The target is a lysozyme inhibitor LprI N-terminal domain-containing protein from Solirubrobacter; the sequence shown may be only one domain of it.

Target sequence: MRWCALVLGLIVVGCGGPDREAFVREANTACRDRAAGQEALGALPTDELLDASTKLYEQELARLKALEPPEKDRAAHARWVRANAEVVEAWRRYAADADSRAARERVLVRFDRAAELAGELGLSQCDG

Starting binder, a nanobody, with both chains numbered sequentially from the first residue shown: EVQLVESGGGLVQAGGSLRLSCVASGITLRVNPMAWYRQPPGNERDWVATIIIGLTKYADSVKGRFTVSRDNAKNTLYLQMNSLEPEDTATYYCWDGDDDIWGQGTLVTVSS

Modelled complex:
Amino acid sequence: MRWCALVLGLIVVGCGGPDREAFVREANTACRDRAAGQEALGALPTDELLDASTKLYEQELARLKALEPPEKDRAAHARWVRANAEVVEAWRRYAADADSRAARERVLVRFDRAAELAGELGLSQCDG
Amino acid sequence: EVQLVESGGGLVQAGGSLRLSCVASGITLRVNPMAWYRQPPGNERDWVATIIIGLTKYADSVKGRFTVSRDNAKNTLYLQMNSLEPEDTATYYCWDGDDDIWGQGTLVTVSS
């Protein structure tokens, strides 16, 4: 382990944070796994496909929250995590009403914001 | 006004591949549910594939052989057809699900 954090219940004590290469690698892996999971869903009925994809976005978000960025990237990581939480919420609304153009447009706006923040962090598997 | 123009159809031998294109104008393809349908000679129009935001669906008869995708910069929907079989012979149509608009179709003939 490259960080000396000790988990004390809900508190993680870091002493300088993990290196940026590990952060980038782990973030990109989470995004790649979500994308691959979506491709593997196959031709489910629309409601089942959207529901299964919702779980993939939720799992991705949990992994992004658990990442430990370098100290200098903490604020940017927090913004990116919040943007991805907004993607999950927009996706749930879309899954509940896939025929709504407004729901689809909201998802795209949230995707674009999350991708922009991923690009600022240098996360090539998460910015597109 | 919304227009969909298909191209890329032709004659191909069984086992071959073909890529169809559907160029859209008057809409932003990224947001619209889009689909491919086909009409075999003497038959009704059958659903082939649908693409919506981040997700694709396929008819059982084409799963694993056909792939739908879109290029948002070119406002173009694609259907990549691999391992073609004679029963894939049909006129293929692009459909915009929001506006209920069809293209004119492109003929695909698969010879054995």

Every structure and every outcome described here comes from a computer model; nobody has measured binding in the laboratory.

### Mutant 1: Gly54Trp and Leu55Asp

Both mutations fall in the binder's CDR2. Gly54 only grazes the target's Gln38. Its neighbor Leu55 sits against the target's Leu49, Leu50 and Trp91. The first mutation adds a large aromatic side chain, and the second replaces a greasy one with an acid.

With Gly54Trp and Leu55Asp, the binder is predicted to hold the target less firmly. The new Trp54 reaches Gln38, Trp91 and Phe111, while Asp55 hydrogen-bonds to Gln38 and keeps only Leu49 of its old contacts. A charged Asp is probably a poor stand-in for Leu among greasy neighbors, though the two mutations are not tested apart. The starting design remains the current lead.

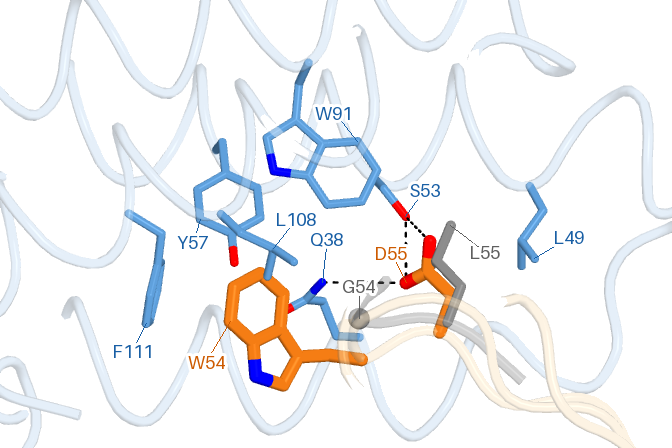
Leu55Asp and Gly54Trp in close-up, with the old side chains in gray, the new ones in orange and target residues including Gln38, Leu49, Trp91 and Phe111 in blue. Dashes in these pictures mark polar contacts in a single prediction; the text goes by what most predictions agree on, which may be fewer bonds.

### Mutant 2: Ile53Trp and Asp98Asn

Ile53, in CDR2, lies against the target's Tyr94, Arg104, Leu108 and Phe111. Asp98, in CDR3, forms a salt bridge with the target's Arg101 and Arg104. Trp is much bulkier than Ile; Asn is about the size of Asp but carries no charge.

In silico, Ile53Trp plus Asp98Asn should lower affinity for the target by a large margin. The model does not settle on a placement for this binder, so no new contacts can be read. Losing the negative charge that faces two arginines may contribute, but the bulk of Trp53 may too. Neither mutation is carried forward.

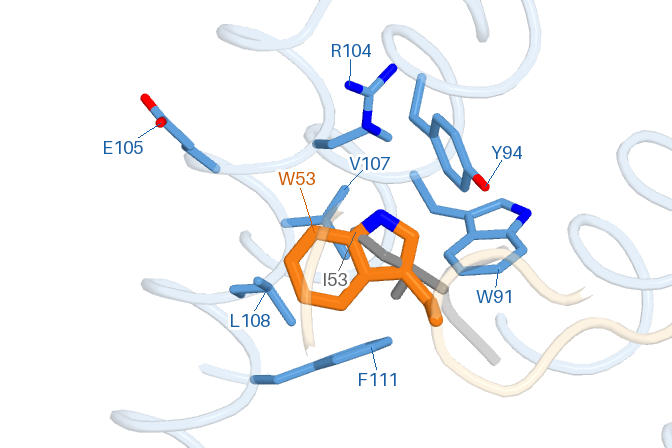
Ile53Trp laid onto the earlier design's pose, beside the target's Trp91, Tyr94, Arg104, Leu108 and Phe111.

### Mutant 3: Leu55Trp, Thr56Ile and Asp98Asn

Leu55 again touches the target's Leu49, Leu50 and Trp91. Next to it in CDR2, Thr56 makes only faint contact with Gly42 and Leu49. Asp98 holds its salt bridge with Arg101 and Arg104. Here the CDR2 side chains become larger and greasier, while CDR3 loses its charge.

There is reason to expect that Leu55Trp, Thr56Ile and Asp98Asn together make binding to the target much weaker. Once more the binder has no reliable modelled position. Trp55 may simply be too large for the space Leu occupies, but the loss of charge at 98 is an equally open explanation. The lead is unchanged.

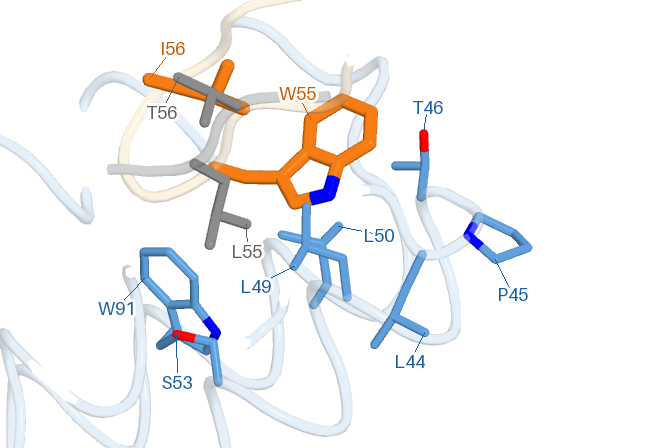
Leu55Trp and Thr56Ile laid onto the earlier design's pose, near the target's Leu44, Thr46, Leu49, Leu50 and Trp91.

### Mutant 4: Arg30Gly and Ile52Pro

Arg30, in CDR1, rests on the target's Leu108 and forms a salt bridge with Asp112. Ile52, in CDR2, has only marginal contact with Tyr94. One mutation removes a long charged side chain, and the other introduces a residue that restricts the backbone.

Versus the current lead, Arg30Gly with Ile52Pro is predicted to bind far worse. The modelled complex is too uncertain to show what replaces the old contacts. Gly30 has no side chain with which to pair with Asp112, a plausible part of the cost, while rigid Pro52 could also disturb the loop. Both are dropped.

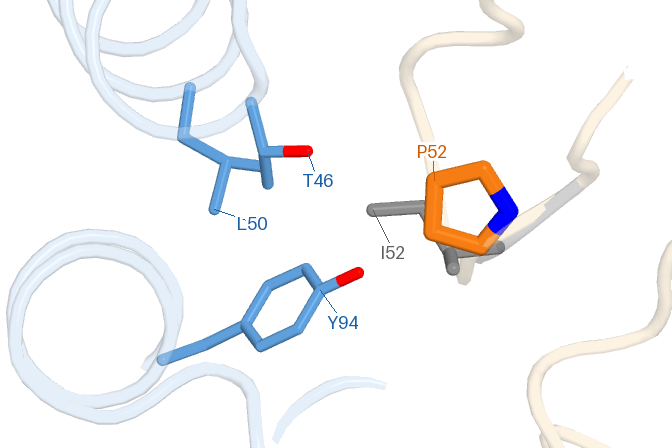
Ile52Pro laid onto the earlier design's pose, near the target's Thr46, Leu50 and Tyr94.

### Mutant 5: Ile53His and Leu55Val

Two greasy CDR2 residues change. Ile53 touches the target's Tyr94, Arg104, Leu108 and Phe111; Leu55 touches Leu49, Leu50 and Trp91. His is more polar than Ile, and Val is one carbon shorter than Leu.

Computed effect: Ile53His and Leu55Val in the binder — binding to the target weakens greatly. No dependable set of contacts emerges from the model. Both changes plausibly reduce greasy contact, one through polarity and the other through size, and the pair cannot be untangled. The starting design is still the lead.

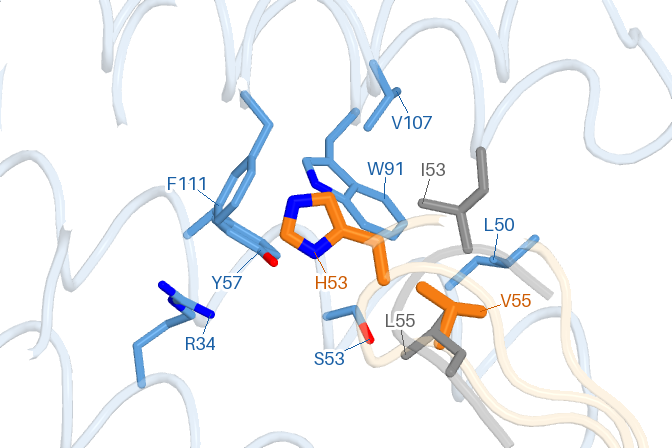
Ile53His and Leu55Val in close-up, with target residues including Leu50, Trp91, Val107 and Phe111.

### Mutant 6: Val31Leu and Lys57Tyr

Val31, in CDR1, touches the target's Arg101, Arg104, Glu105 and Leu108, and its backbone hydrogen-bonds to Arg104. Lys57, in CDR2, hydrogen-bonds to Thr46 and lies against Leu49. Leu is slightly larger than Val; Tyr exchanges a charged chain for an aromatic ring.

As long as Val31Leu and Lys57Tyr are included, the binder is predicted to outbind the current lead. Leu31 keeps all of Val31's contacts. Tyr57 touches Thr46 and Leu49 without the former hydrogen bond. Elsewhere, the binder's Ile53 gains Val107 and its Tyr58 gains Gly42. The extra greasy surface of the two new side chains may help, but their shares are unknown. Both are carried forward in a new lead.

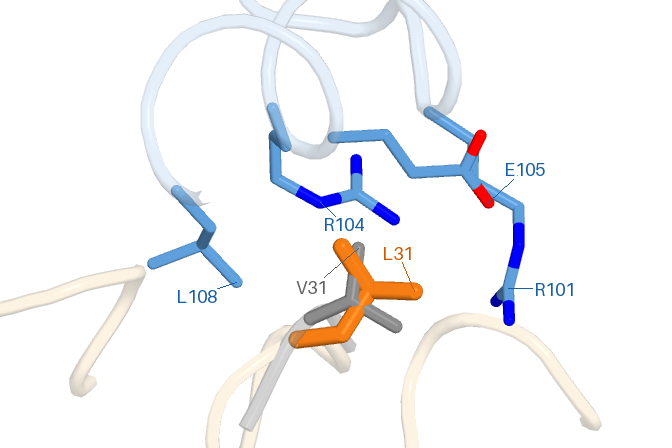
Val31Leu in close-up, with the target's Arg101, Arg104, Glu105 and Leu108.

### Mutant 7: Ile53Leu and Tyr57Gln

In the current lead, Ile53 touches the target's Trp91, Tyr94, Arg104, Val107 and Leu108, and Tyr57 touches Thr46 and Leu49. Ile53Leu changes the shape of a greasy side chain while keeping its size. Tyr57Gln replaces a ring with a shorter polar amide.

With Ile53Leu and Tyr57Gln, the binder is predicted to hold the target more firmly. Leu53 keeps every contact of Ile53. Gln57 still touches Leu49 and now hydrogen-bonds to Thr46 and to the backbone of Leu44. Leu55 gains Ser53 but loses Leu50, and Tyr58 loses Gly42. The amide's new hydrogen bonds are a likely benefit, though Leu53 may share in it. Both mutations join the lead.

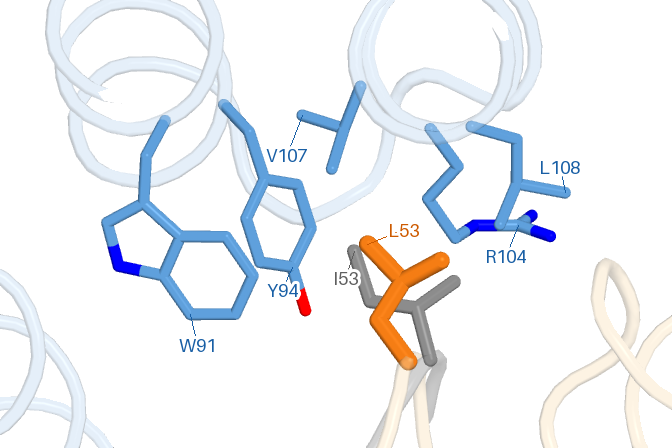
Ile53Leu in close-up, with the target's Trp91, Tyr94, Arg104, Val107 and Leu108.

### Mutant 8: Leu31Thr and Leu55Ile

Leu31 touches the target's Arg101, Arg104, Glu105 and Leu108, with a backbone hydrogen bond to Arg104. Leu55 now touches Gln38, Leu49, Ser53 and Trp91. Thr is smaller and more polar than Leu, whereas Ile is a branched side chain of the same size.

In silico, Leu31Thr with Leu55Ile should lower affinity for the target substantially. Thr31 keeps the backbone hydrogen bond but otherwise touches only Leu108. Ile55 retains Leu49 and Trp91, and the binder's Lys63 loses Ala43. The smaller Thr probably covers less of the target, though Ile55 also gives up contacts. The lead stands.

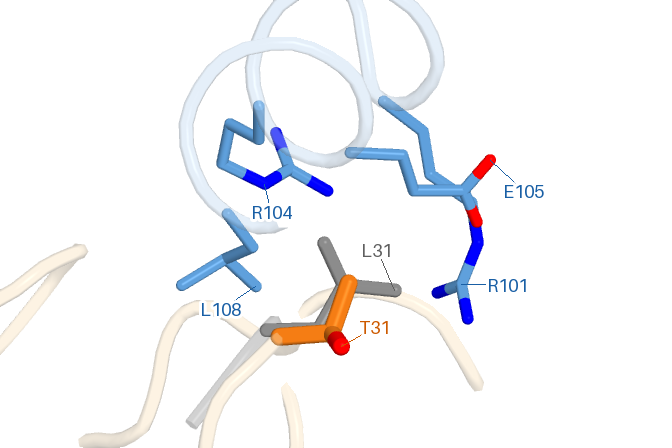
Leu31Thr in close-up, with the target's Arg101, Arg104, Glu105 and Leu108.

### Mutant 9: Arg30Lys, Leu55His and Gln57Val

Arg30 rests on the target's Leu108 and pairs with Asp112. Leu55 touches Gln38, Leu49, Ser53 and Trp91. Gln57 touches Leu49 and hydrogen-bonds to Thr46 and the backbone of Leu44. The mutations keep the charge at 30, add polarity at 55 and remove it at 57.

There is reason to expect that Arg30Lys, Leu55His and Gln57Val together make binding to the target weaker. Lys30 preserves both of Arg30's contacts. His55 loses Leu49 but gains Tyr57, including a hydrogen bond. Val57 has only fleeting contact with its surroundings, and Leu53 loses Leu108. Val's side chain cannot hydrogen-bond, a likely part of the loss. None of the three is kept.

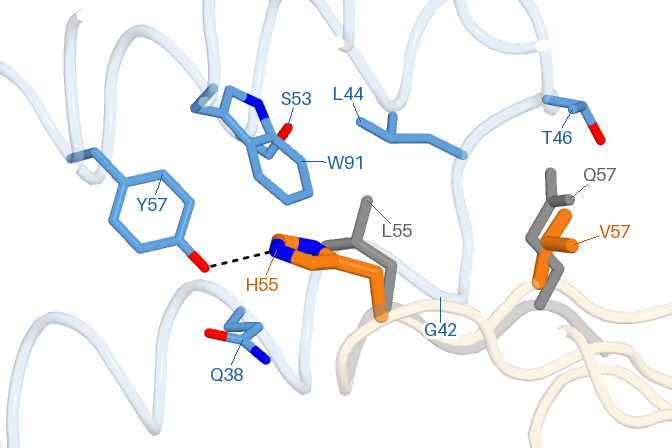
Leu55His and Gln57Val in close-up, with target residues including Gln38, Leu44, Thr46, Tyr57 and Trp91.

### Mutant 10: Asn32Tyr and Asp98Tyr

Asn32, in CDR1, hydrogen-bonds to the target's Arg101. Asp98, in CDR3, forms the salt bridge with Arg101 and Arg104. Both polar residues become large aromatic ones near the same pair of arginines.

Versus the current lead, Asn32Tyr with Asp98Tyr is predicted to bind far worse. The model gives no trustworthy arrangement of the new side chains. Tyr98 cannot supply Asp98's negative charge, which probably matters beside two arginines, but Tyr32 could also be at fault. The lead is unchanged.

### Mutant 11: Thr28Asp, Gly54Ser and Gln57Asn

Thr28, in CDR1, and Gly54, in CDR2, have no lasting contact with the target. Gln57 touches Leu49 and hydrogen-bonds to Thr46 and the backbone of Leu44. The mutations add an acid, add a small hydroxyl and shorten an amide by one carbon.

Computed effect: Thr28Asp, Gly54Ser and Gln57Asn in the binder — binding to the target strengthens. Asp28 merely brushes Leu108, while Ser54 hydrogen-bonds to Tyr57. Asn57 keeps Gln57's contacts and adds a hydrogen bond to the backbone of Gly42. Leu55 gains Leu50 but loses Ser53, Tyr58 regains Gly42, and Leu53 loses Leu108. The added hydrogen bonds may explain the gain, without showing which mutation matters most. All three enter the lead.

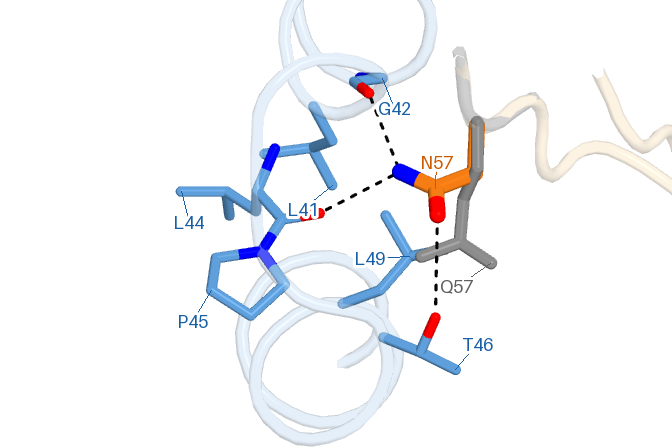
Gln57Asn in close-up, with target residues including Gly42, Leu44, Thr46 and Leu49.

### Mutant 12: Ile52Val and Asn57Gln

Ile52 makes slight contact with the target's Tyr94 and Arg104. Asn57 touches Leu49 and hydrogen-bonds to Thr46 and to the backbones of Gly42 and Leu44. Val trims a little greasy bulk, and Gln lengthens the amide again.

As long as Ile52Val and Asn57Gln are included, the binder is predicted to track the current lead closely. Val52 touches the same residues as before. Gln57 keeps Leu49 and the backbone of Leu44 but loses its other two hydrogen bonds. Leu55 loses Leu50, Tyr58 loses Gly42, and Lys63 loses a hydrogen bond to the backbone of Ala43. These losses do not explain so small a change. The lead stays as it was.

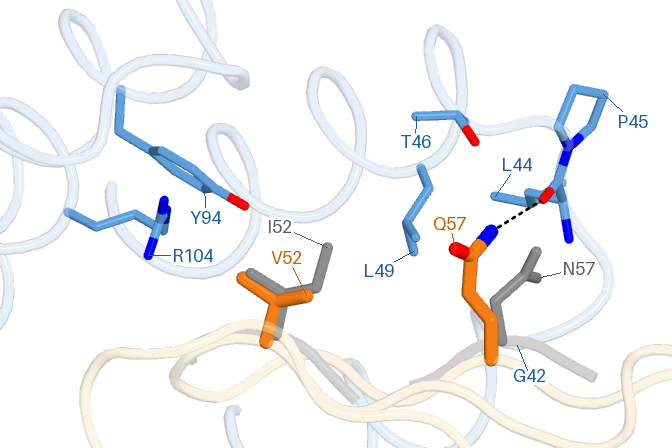
Asn57Gln and Ile52Val in close-up, with target residues including Gly42, Leu44, Thr46, Tyr94 and Arg104.

### Mutant 13: Asp28Lys, Leu53Ser and Leu55Met

Asp28 only brushes the target's Leu108. Leu53 touches Trp91, Tyr94, Arg104 and Val107, and Leu55 touches Leu49, Leu50, Trp91 and Tyr94. The mutations reverse a charge, shrink a greasy side chain to a small polar one, and swap Leu for the more flexible Met.

With Asp28Lys, Leu53Ser and Leu55Met, the binder is predicted to hold the target far less firmly. The new side chains cannot be placed with confidence. Ser53 is too small and polar to replace Leu's greasy contact, a plausible contributor among three. None is carried forward.

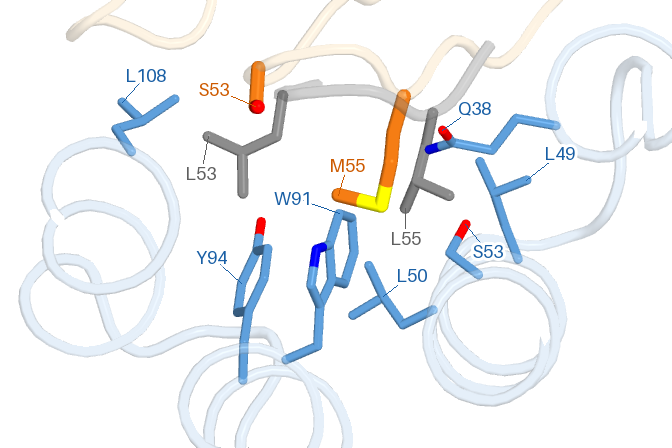
Leu55Met and Leu53Ser in close-up, with target residues including Leu49, Leu50, Trp91 and Tyr94.

### Mutant 14: Asn57Lys and Asp98Gly

Asn57 touches the target's Leu49 and hydrogen-bonds to Thr46 and the backbones of Gly42 and Leu44. Asp98 keeps its salt bridge with Arg101 and Arg104. The first mutation restores the starting design's Lys, and the second removes a side chain.

In silico, Asn57Lys plus Asp98Gly should lower affinity for the target greatly. Lys57 touches Thr46 and Leu49 but makes none of Asn57's hydrogen bonds. Gly98 has no stable contact. Ser54 gains a hydrogen bond to Gln38 and contact with Phe111, evidently without compensating. The lost salt bridge is a likely cause, though the lost hydrogen bonds may add to it. The lead holds.

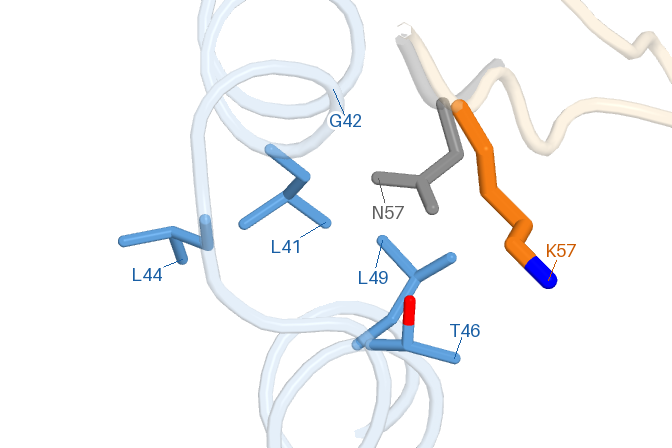
Asn57Lys in close-up, with target residues including Gly42, Leu44, Thr46 and Leu49.

### Mutant 15: Leu31Asp, Ile52Gln and Tyr58Asn

Leu31 touches the target's Arg101, Arg104 and Glu105, with its backbone hydrogen bond to Arg104. Ile52 lightly touches Tyr94 and Arg104, and Tyr58 touches Gly42. All three become more polar.

There is reason to expect that Leu31Asp, Ile52Gln and Tyr58Asn together make binding to the target much weaker. The predicted complex is too unsettled to reveal new contacts. A loss of greasy surface is the simplest guess, but it cannot be assigned to one position. The lead does not change.

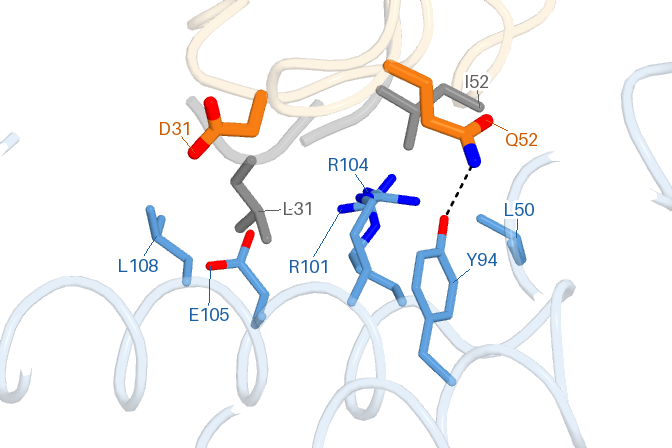
Leu31Asp and Ile52Gln in close-up, with target residues including Tyr94, Arg101, Arg104 and Glu105.

### Mutant 16: Leu29Ile and Ile52Val

Leu29, in CDR1, has no lasting contact with the target. Ile52 touches Tyr94 and Arg104 only lightly. Both mutations exchange one greasy side chain for a similar one.

Versus the current lead, Leu29Ile with Ile52Val is predicted to bind about equally well. Ile29 still has no steady contact, and Val52 repeats Ile52's light touches. Asn57 loses its hydrogen bonds to the backbones of Gly42 and Leu44, which the unchanged result leaves unexplained. Such similar side chains at lightly used positions would be expected to matter little. Neither is adopted.

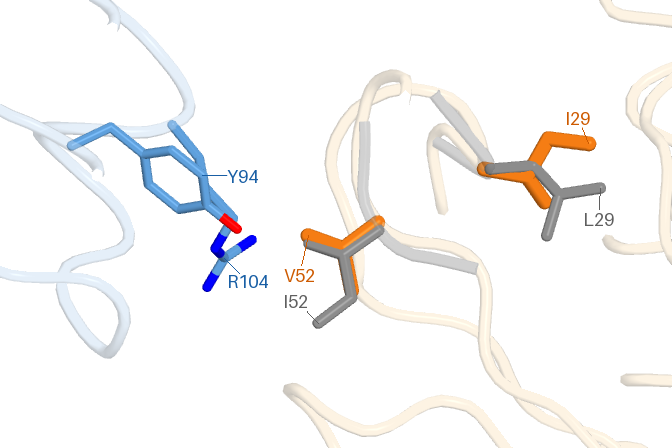
Ile52Val and Leu29Ile in close-up, with the target's Tyr94 and Arg104.

### Mutant 17: Leu31Thr, Leu53Asp and Asp98Arg

Leu31 touches the target's Arg101, Arg104 and Glu105, and its backbone bonds to Arg104. Leu53 touches Trp91, Tyr94, Arg104 and Val107. Asp98 pairs with Arg101 and Arg104. Two greasy residues become polar or charged, and an acid becomes a base.

Computed effect: Leu31Thr, Leu53Asp and Asp98Arg in the binder — binding to the target weakens greatly. No firm placement results. Arg98 would bring a positive charge toward two others, so repulsion is a reasonable suspicion, but the other mutations may also do harm. The lead is kept.

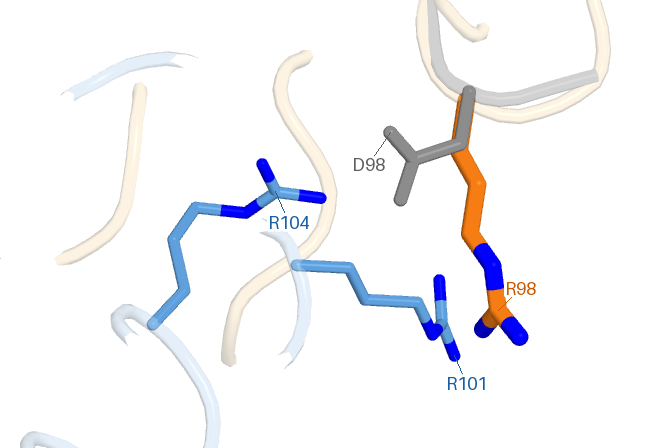
Asp98Arg laid onto the earlier design's pose, beside the target's Arg101 and Arg104.

### Mutant 18: Arg30Pro and Ser54Leu

Arg30 rests on the target's Leu108 and forms a salt bridge with Asp112. Ser54 hydrogen-bonds to Tyr57. The mutations replace a charged side chain with a rigid uncharged one and a small polar side chain with a greasy one.

As long as Arg30Pro and Ser54Leu are included, the binder is predicted to underperform the current lead by a wide margin. Pro30 keeps Leu108 but not the salt bridge. Leu54 touches Phe111 instead of bonding to Tyr57. Asn57 gains Ala43 but loses its hydrogen bond to Thr46, Leu53 loses Trp91, and Tyr58 loses Gly42. Pro has no charge to offer Asp112, one likely cost among several. Both are dropped.

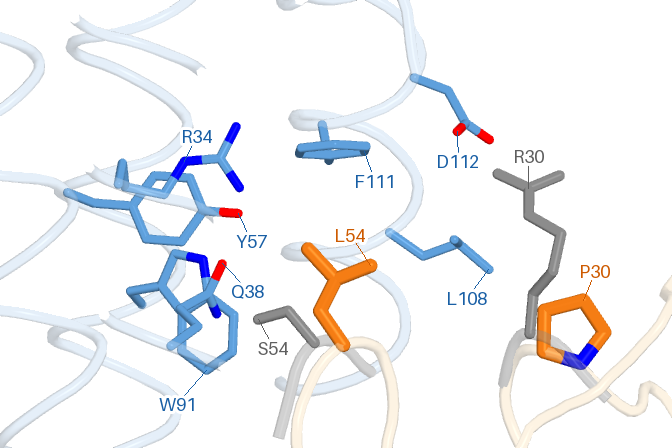
Ser54Leu and Arg30Pro in close-up, with target residues including Tyr57, Leu108, Phe111 and Asp112.

### Mutant 19: Ile52Val and Leu55Phe

Ile52 lightly touches the target's Tyr94 and Arg104. Leu55 touches Leu49, Leu50, Trp91 and Tyr94. Val is slightly smaller than Ile, while Phe is larger than Leu and aromatic.

With Ile52Val and Leu55Phe, the binder is predicted to hold the target far less firmly. Val52 keeps its light contacts. Phe55 gains Ser53 but loses Tyr94. Ser54 gains a hydrogen bond to Gln38, while Asn57 loses Thr46, Tyr58 loses Gly42, and Lys63 loses its hydrogen bond to the backbone of Ala43. Ile52Val costs little in two earlier mutants, so the bulkier Phe55 is the likelier problem. The lead is unchanged.

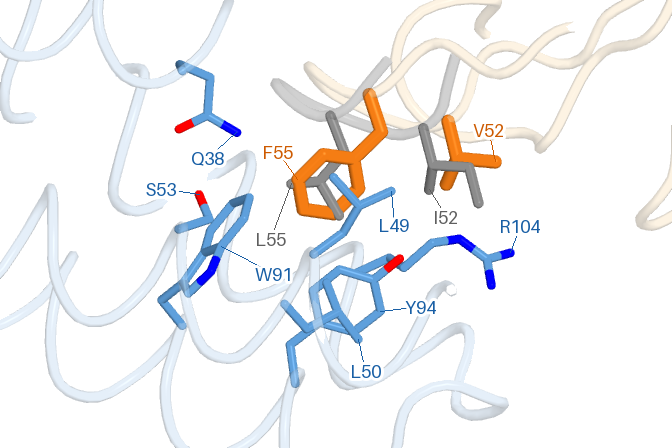
Leu55Phe and Ile52Val in close-up, with target residues including Leu49, Leu50, Trp91, Tyr94 and Arg104.

### The best design

The overall best is the lead formed in mutant 11. It carries Thr28Asp, Val31Leu, Ile53Leu, Gly54Ser and Lys57Asn, and is predicted to bind far better than the starting design.

Final binder sequence: EVQLVESGGGLVQAGGSLRLSCVASGIDLRLNPMAWYRQPPGNERDWVATIILSLTNYADSVKGRFTVSRDNAKNTLYLQMNSLEPEDTATYYCWDGDDDIWGQGTLVTVSS

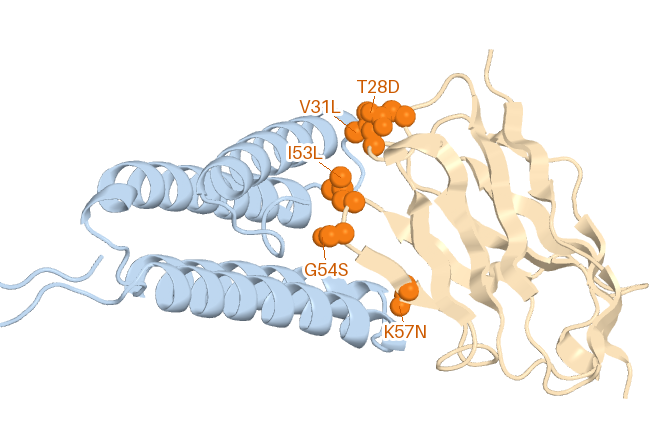
The whole final complex, with the target in pale blue, the binder in pale orange and the side chains that differ from the start as orange spheres.

### What this target wants from a binder

The predictions favor an acid at binder position 98, facing the target's Arg101 and Arg104. Asn, Tyr, Gly and Arg there all appear in much weaker predicted binders, though always with other mutations. At position 30, a positive charge can pair with Asp112. Gly and Pro fare badly in combination, and Lys keeps the contacts yet appears in a weaker mutant, so Arg is the safer choice.

Greasy, medium-sized side chains suit positions 31, 53 and 55. Leu serves at all three, while polar replacements at 31 and 53 accompany large predicted losses, as does bulky Trp at 53. Position 55 looks especially strict: seven alternatives to Leu, even the similar Ile and Met, all occur in weaker combinations.

Position 57 favors a short amide that can hydrogen-bond around the target's Gly42, Leu44 and Thr46. Asn and Gln both appear in improved mutants; Tyr does too, while Val appears in a weaker one. At position 54, small Ser belongs to the best design, whereas Trp and Leu come with losses. Position 52 tolerates Val in two mutants, but Pro and Gln there accompany large drops.

Above all, avoid removing the charge at 98, placing polar groups where 31 and 53 meet the target, or enlarging 55. Most of these lessons rest on mutations made together, so single mutations would be the natural next test.